Binder design against an Rrf2 family transcriptional regulator

The target is an Rrf2 family transcriptional regulator from Candidatus Falkowbacteria.

Target sequence: MVVNNTILYALLGLIYLAKNTKRSVKIGEIAKAEKISVSFLQKVFQALSRGKIVKASFGPNGGFVLARPAGKITLYQVIKVMKPEEDRTAKALMCEVCRHRDGKLLVHFMMHLRDDFLQYLKSVNLENLVAHPLIKHK

Starting minibinder: MKYYKFLVKLMKRVFKKLVIKSKEQLEVLIDEFNILSFVLIMKTKDPEERKEIREEFREIQREFIENNLKKQ

Predicted complex (target, then binder):
């Protein structure tokens, strides 16, 4: 659940859109600027579109725009869209850890720290990321 | 004060016995290690303590991955 390459590329693409809010932006332009494979970025933006983070327009003048203002798009929303099953898988892992004698205490700490992490993700939006380059190297 | 060292000891004991059955489970577990270290670092102001947390979690992750490769 920590930012992997898929989420990193989603954020780089979204930051690019947040810097270019007055026009529709083509995937090829983003891919060139961020040095990401076009096919990979297309898959990323399809998921973002299904999750209503971006809007697609089609045709020769087509491209993508943010579906909402950058200040209304949080890291939590982006990660949730890109990894919808990750929370369920993480909870299943914690249930397995709980089966061990020392595991219940460990899971208590893990769940508490995970809640703090989720609160952090909900507190950071794309507007913050444009102003502060958190994404460069965590 | 040094509550992350207690957490690290628990992790080492439990994860020694934990059996990972898929690459997907391993990736999720690695993600959980990174989440734990990130949050602990965010809550810690002492730069030296931040460095220690970072190193401890990297060591746990390295040991766990190596042990799971050997359990083939």
């Amino acid at each position: 659940m920590v930012v992997n390459n898929t989420i990193l590329y989603a954020l780089l693409g979204l930051i690019y859109l947040a810097k270019n809010t007055k026009r529709s932006v083509k995937i090829g332009e983003i891919a060139k600027a961020e040095k990401i494979s076009v096919s990979f970025l297309q898959k990323v933006f399809q998921a973002l579109s299904r999750g209503k983070i971006v809007k697609a327009s089609f045709g020769p003048n087509g491209g993508f725009v943010l579906a909402r203002p950058a200040g209304k798009i949080t890291l939590y929303q982006v990660i949730k869209v890109m990894k919808p099953e990750e929370d369920r898988t993480a909870k299943a892992l914690m249930c397995e850890v709980c089966r061990h004698r020392d595991g219940k205490l460990l899971v208590h700490f893990m769940m508490h720290l995970r809640d703090d992490f989720l609160q952090y993700l909900k507190s950071v939006n794309l507007e913050n990321l444009v102003a502060h380059p958190l994404i460069k190297h965590k | 004060m040094k509550y992350y060292k207690f957490l690290v000891k628990l992790m080492k004991r439990v994860f020694k016995k934990l059996v990972i059955k898929s690459k997907e489970q391993l990736e999720v577990l690695i993600d959980e290690f990174n989440i734990l270290s990130f949050v602990l670092i965010m809550k810690t102001k002492d730069p030296e303590e931040r460095k220690e947390i970072r190193e401890e979690f990297r060591e746990i992750q390295r040991e766990f991955i190596e042990n799971n490769l050997k359990k083939q």

All structures and changes in binding described here come from computation, not measurement.

Step 1. The binder takes two swaps: V14→A in helix 1, where valine touches target H100, D102 and L106, and L36→K in helix 2, where leucine touches target M110 and L113. Predicted binding is far worse than for the starting design, which remains the parent, meaning the best design so far. No reliable complex emerges. Shrinking one hydrophobic side chain and charging another could each do harm.

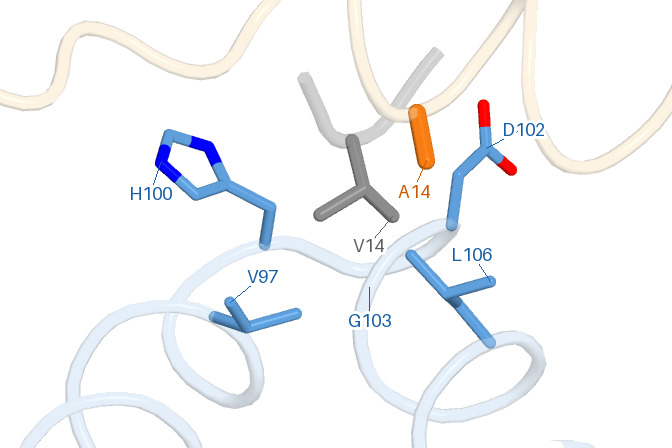
V14→A near target H100, D102 and L106, with the old side chain gray, the new one orange and target residues blue. These views use one predicted model apiece and draw its polar contacts as dashes; only those that persist from model to model count as bonds in the text.

Step 2. N34→E replaces a helix 2 asparagine that rests against target V2. The swap greatly improves predicted affinity and gives a new parent. E34 contacts target M1 and hydrogen-bonds to the backbone of V2. A carboxylate is a good hydrogen-bond acceptor, and it probably helps secure the target's N-terminal loop.

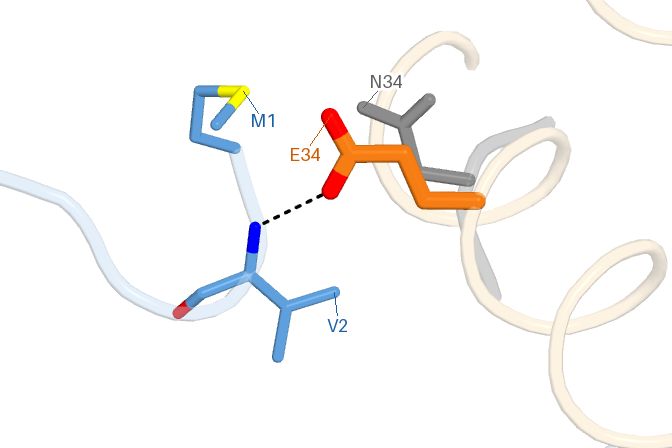
N34→E beside target M1 and V2.

Step 3. L7→P alters a helix 1 contact with target F109, and F38→N alters a helix 2 contact with target F117 and Y120. As modeled, the pair severely impairs binding and is dropped. The binder has no dependable placement. Proline can disrupt a helix and asparagine gives up aromatic packing, so either could be responsible.

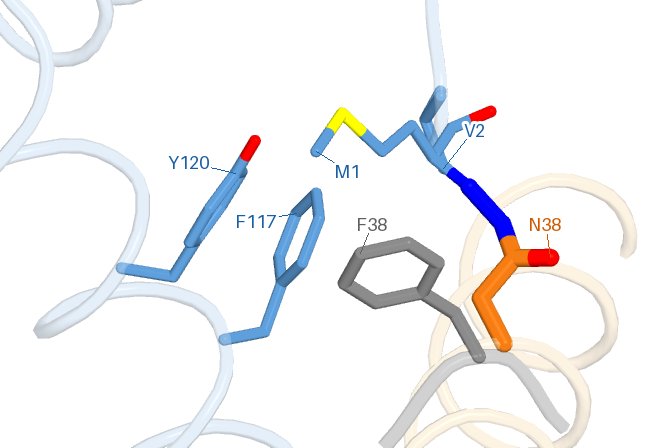
F38→N with target F117 and Y120.

Step 4. Both swaps fall in helix 2: E24→L, where glutamate only grazes target T89, and V39→D, where valine lies against target L113, D116 and F117. The prediction is much worse than for the parent. L24 now meets T89, but D39 loses F117 and puts its negative charge near D116. Binder F38 and M42 also leave target Y120. The short, charged aspartate is a plausible culprit, though it is not tested alone.

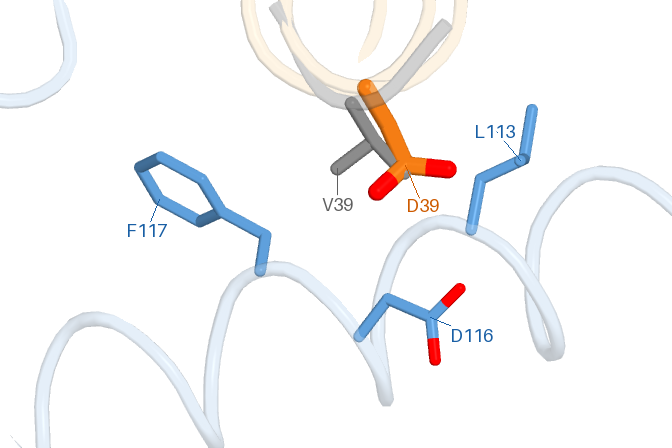
V39→D with target L113, D116 and F117.

Step 5. E34→Q changes the glutamate that touches target M1 and bonds to the V2 backbone. This weakens predicted affinity, so E34 stays. Q34 keeps the M1 contact but loses the hydrogen bond. Since the side chains are almost the same size, the carboxylate itself seems to matter.

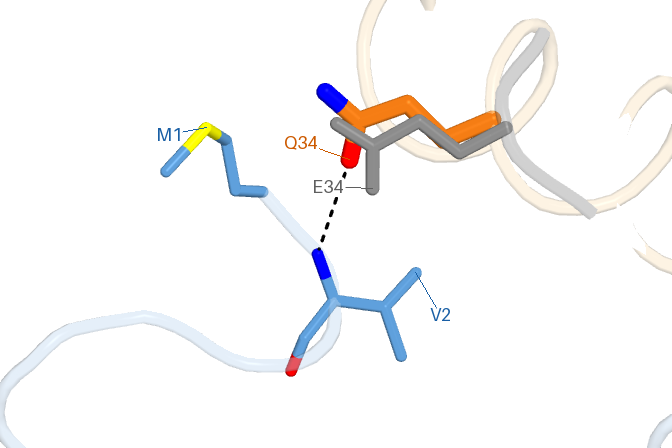
E34→Q beside target M1 and V2.

Step 6. D31→N and V39→Y are tried together in helix 2. Binder D31 bonds to the backbone of target M1 and V2 and forms a salt bridge with K83, while V39 contacts target L113, D116 and F117. Modeled binding suffers badly, and neither swap is kept. With no trustworthy complex to inspect, the lost charge and the added bulk both remain possible causes.

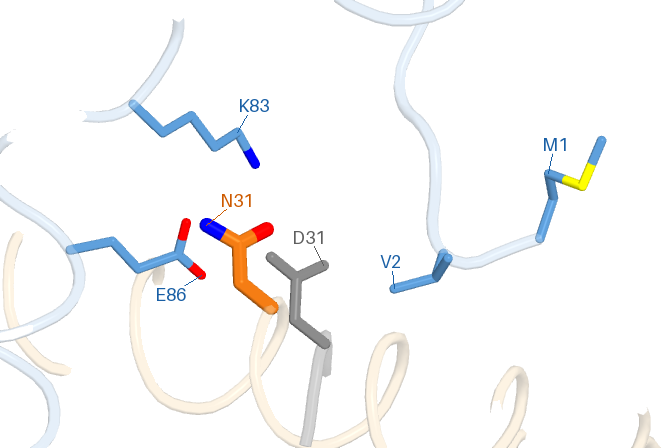
D31→N among target M1, V2, K83 and E86.

Step 7. E32→N replaces a helix 2 glutamate that touches target M110 and pairs with R114, while sitting near the like-charged E86. Against the parent, the computed result is far worse. N32 retains only M110. It is probably too short to engage R114, and escaping E86 does not make up the loss.

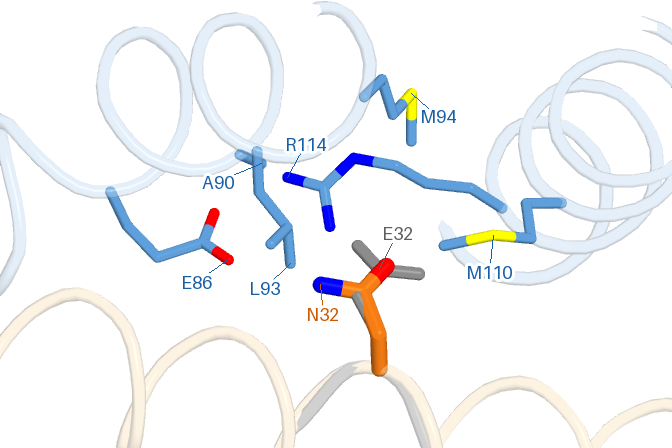
E32→N with target E86, M110 and R114.

Step 8. L29→F enlarges a helix 2 side chain that sits on target L93. Predicted affinity falls, and leucine stays. F29 still touches L93, and binder V28 now does too. These contacts do not explain the decline, although a rigid ring may fit less comfortably.

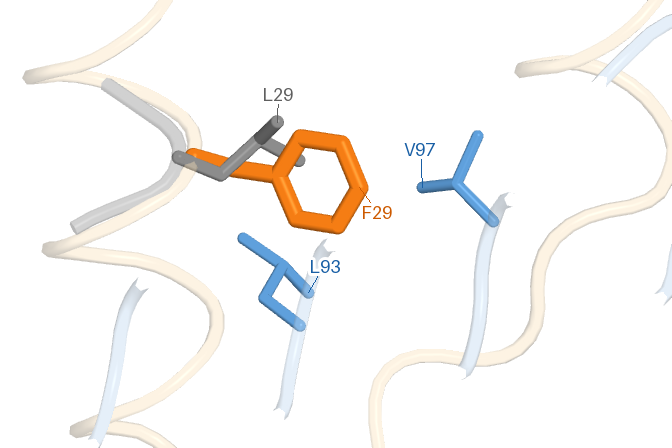
L29→F near target L93 and V97.

Step 9. V14→D puts an acid where valine meets target H100, D102 and L106. In the model this impairs binding, and the parent stands. D14 keeps only L106, and binder L10 loses its contact with target D102. A carboxylate probably suits neither the nonpolar leucine nor the acidic neighbor.

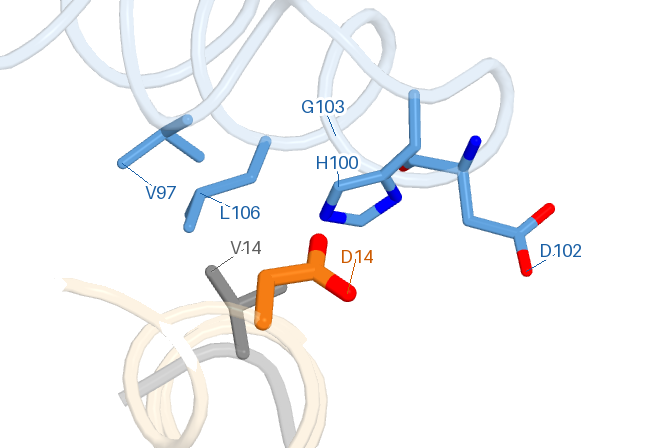
V14→D with target H100, D102 and L106.

Step 10. I30→L changes a helix 2 residue that just brushes target M1, and E34→R changes the residue bonded to the target V2 backbone. The pair is predicted to bind worse than the parent. L30 makes no lasting contact, R34 touches only M1, and binder D31 also loses its bond to V2. A looser hold on the N-terminus would agree with step 5, but the two swaps cannot be separated.

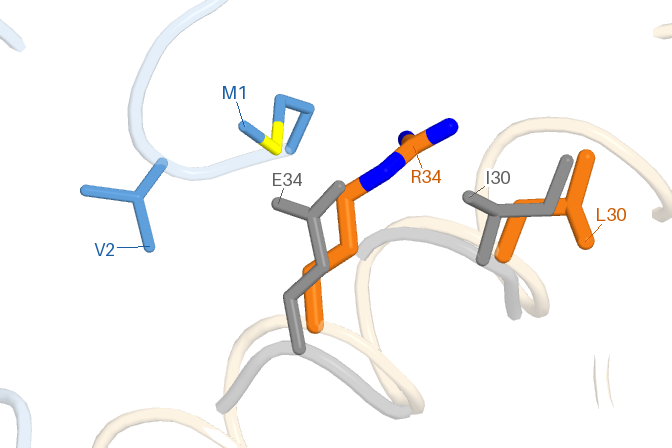
E34→R and I30→L near target M1 and V2.

Step 11. E32→Q and E34→R remove two binder acids, one paired with target R114 and the other bonded to the V2 backbone. Predicted affinity drops sharply, and both are discarded. Q32 still touches target M110 but trades the salt bridge to R114 for a hydrogen bond. R34 has no stable partner, and binder D31 lets go of target M1. Weakening both polar anchors probably accounts for the loss.

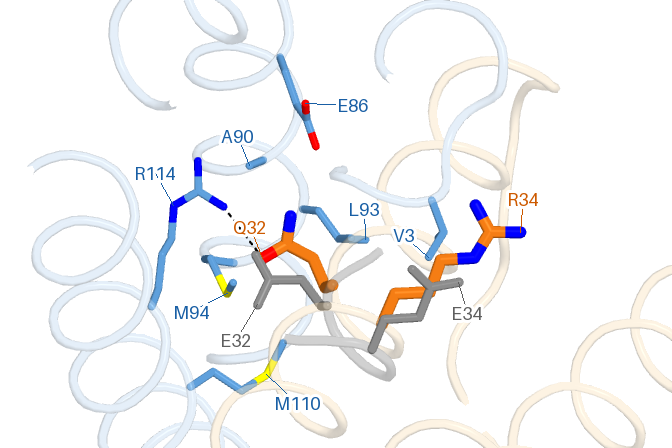
E32→Q and E34→R with target V3, M110 and R114.

Step 12. V14→K puts a base at the valine touching target H100, D102 and L106. Modeled binding is impaired, so valine stays. K14 forms a salt bridge with D102 and keeps L106 but loses H100, while binder F6 comes away from target L105 and F109. With either charge faring worse, this site seems to prefer compact nonpolar packing.

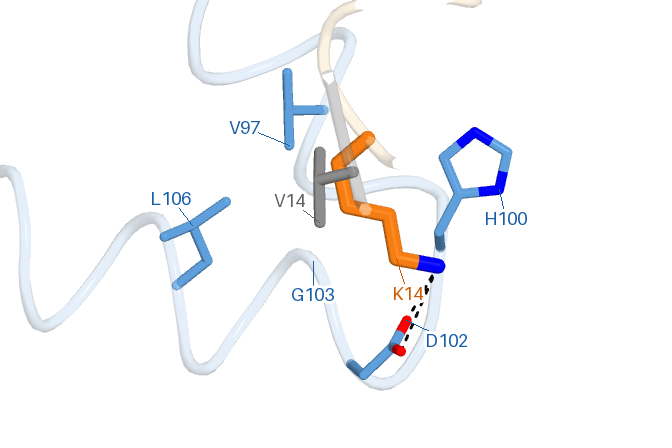
V14→K with target H100, D102 and L106.

Step 13. L36→K is now tried alone, at the leucine lying on target M110 and L113. The prediction is far worse than for the parent. K36 keeps both contacts and adds a hydrogen bond to the M110 backbone, which probably cannot repay the cost of burying a charge. This swap alone could account for much of the loss in step 1.

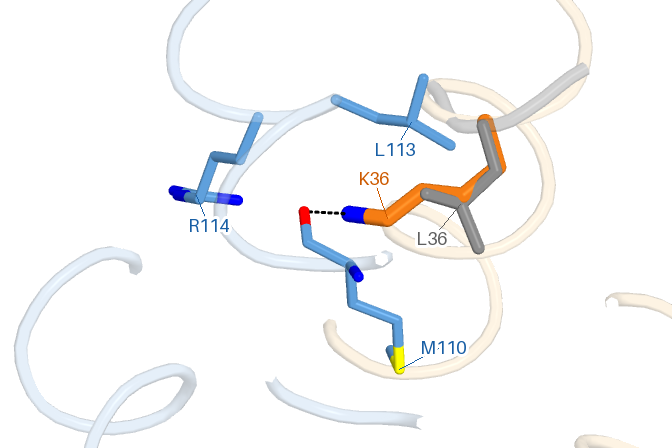
L36→K with target M110, L113 and R114.

Step 14. E34→G removes the side chain that engages target M1 and V2. Computed affinity is greatly weakened, and E34 is retained. G34 has no consistent contact with the target. Besides giving up the hydrogen bond, glycine may make helix 2 less stable.

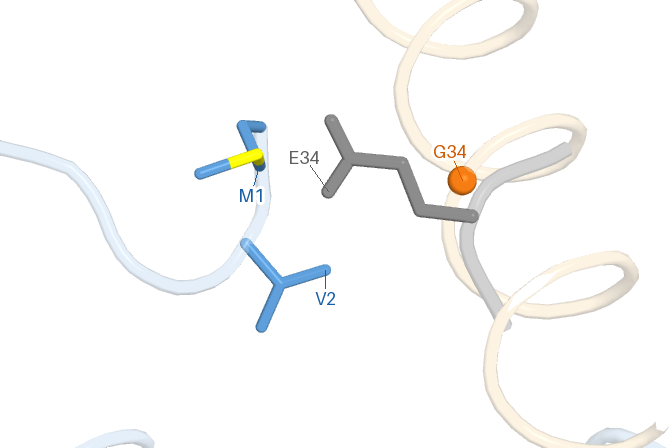
E34→G beside target M1 and V2.

Step 15. E32→Y replaces the glutamate that touches target M110 and pairs with R114, and V39→E replaces the valine against target L113, D116 and F117. The model shows enhanced binding, and this design becomes the parent. Y32 lies against target A90, M94, M110 and R114, hydrogen-bonds to R114 and removes the like-charge encounter with E86. E39 keeps valine's partners and bonds to the F117 backbone, despite the nearby charge of D116. Its extra length may allow what aspartate could not, but either swap might supply the gain.

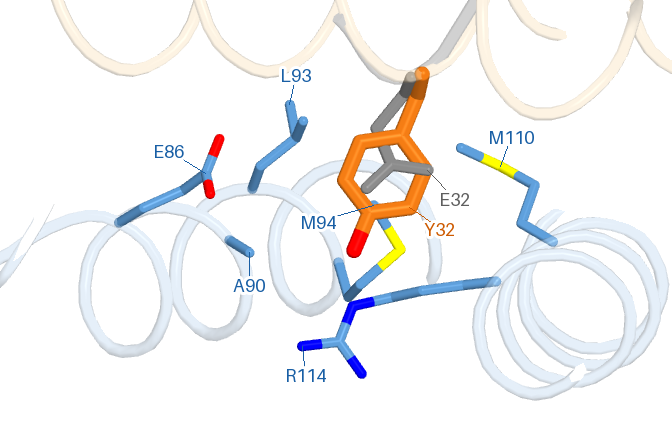
E32→Y among target A90, M94, M110 and R114.

Step 16. Y32→E restores glutamate in place of the ring touching target A90, M94, M110 and R114, leaving binder E39 unchanged. Predicted binding is worse than the parent's, so Y32 stays. E32 regains the R114 salt bridge but loses A90 and M94 and again sits near E86. Tyrosine therefore helps in this background, probably by adding packing while still engaging R114.

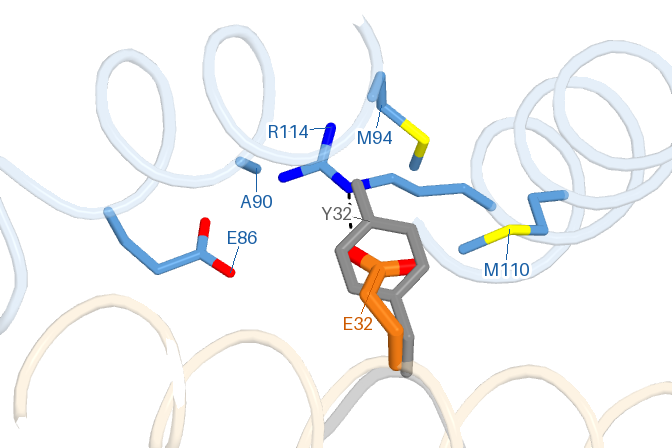
Y32→E with target E86, A90, M94, M110 and R114.

Step 17. M42→R changes a helix 2 methionine that has had no persistent target contact since step 15. The swap improves predicted affinity and is carried forward. R42 lies against target Y120. Arginine's long chain and flat, charged tip suit an aromatic ring, which may explain the gain.

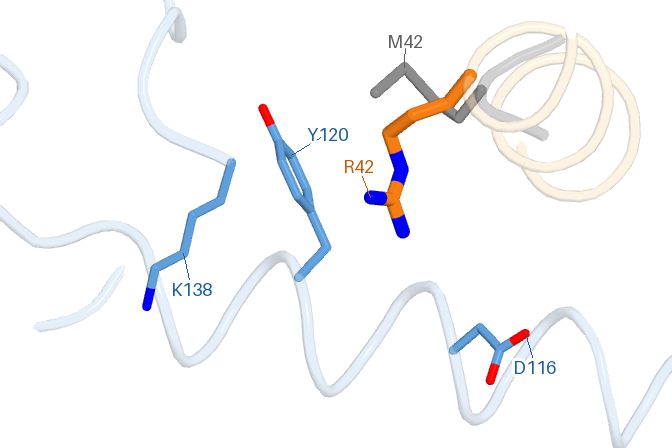
M42→R with target D116, Y120 and K138.

Step 18. Q25→E adds a charge to a helix 2 residue touching target T89, A92 and L93. As modeled, it impairs binding and is not kept. E25 holds on to T89 alone, suggesting that neutral glutamine lies more easily along this largely nonpolar patch.

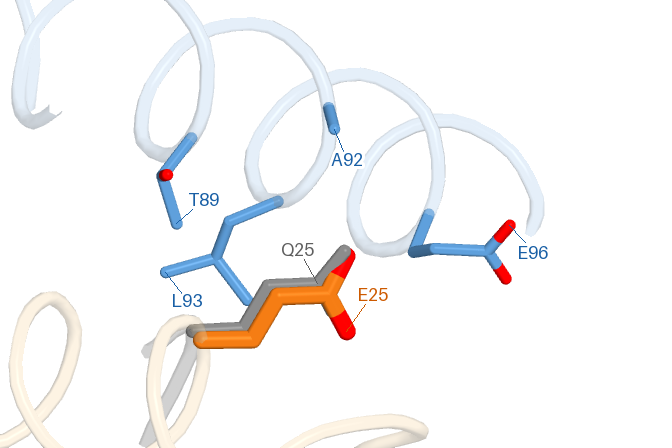
Q25→E with target T89, A92 and L93.

The best design is the one from step 17, carrying E32→Y, N34→E, V39→E and M42→R. It is predicted to bind far better than the starting design, with a confidently modeled interface.

Final sequence: MKYYKFLVKLMKRVFKKLVIKSKEQLEVLIDYFEILSFELIRKTKDPEERKEIREEFREIQREFIENNLKKQ

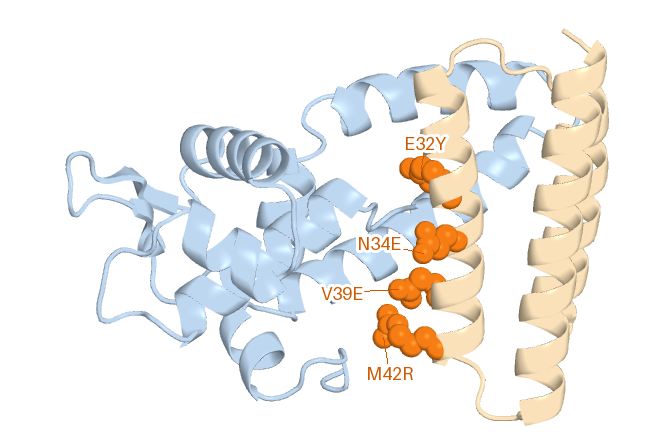
The final complex, with the target pale blue, the binder pale orange and the side chains that differ from the start as orange spheres.

The predictions favor a hydrophobic center with well-placed polar anchors. In binder helix 1, F6, L7, L10 and V14 cover the patch around target L105, L106 and F109, with a compact nonpolar residue preferred at 14. In helix 2, leucine suits position 29 against target L93 and position 36 against M110 and L113, while I35 and F38 cover target F117.

Around that center, the models favor glutamate at binder position 34 for the target's N-terminal backbone, alongside D31, which also pairs with target K83. They favor tyrosine at 32 to span target M94, M110 and R114, arginine at 42 against target Y120, and neutral glutamine at 25. Glutamate is accommodated at 39, though its own benefit is not established.

The predictions argue against charge at 14, lysine at 36, an acid at 25, phenylalanine at 29, a short amide at 32 and loss of the carboxylate at 34. As both lysine swaps suggest, a new salt bridge or hydrogen bond may not pay off where the target offers a nonpolar surface.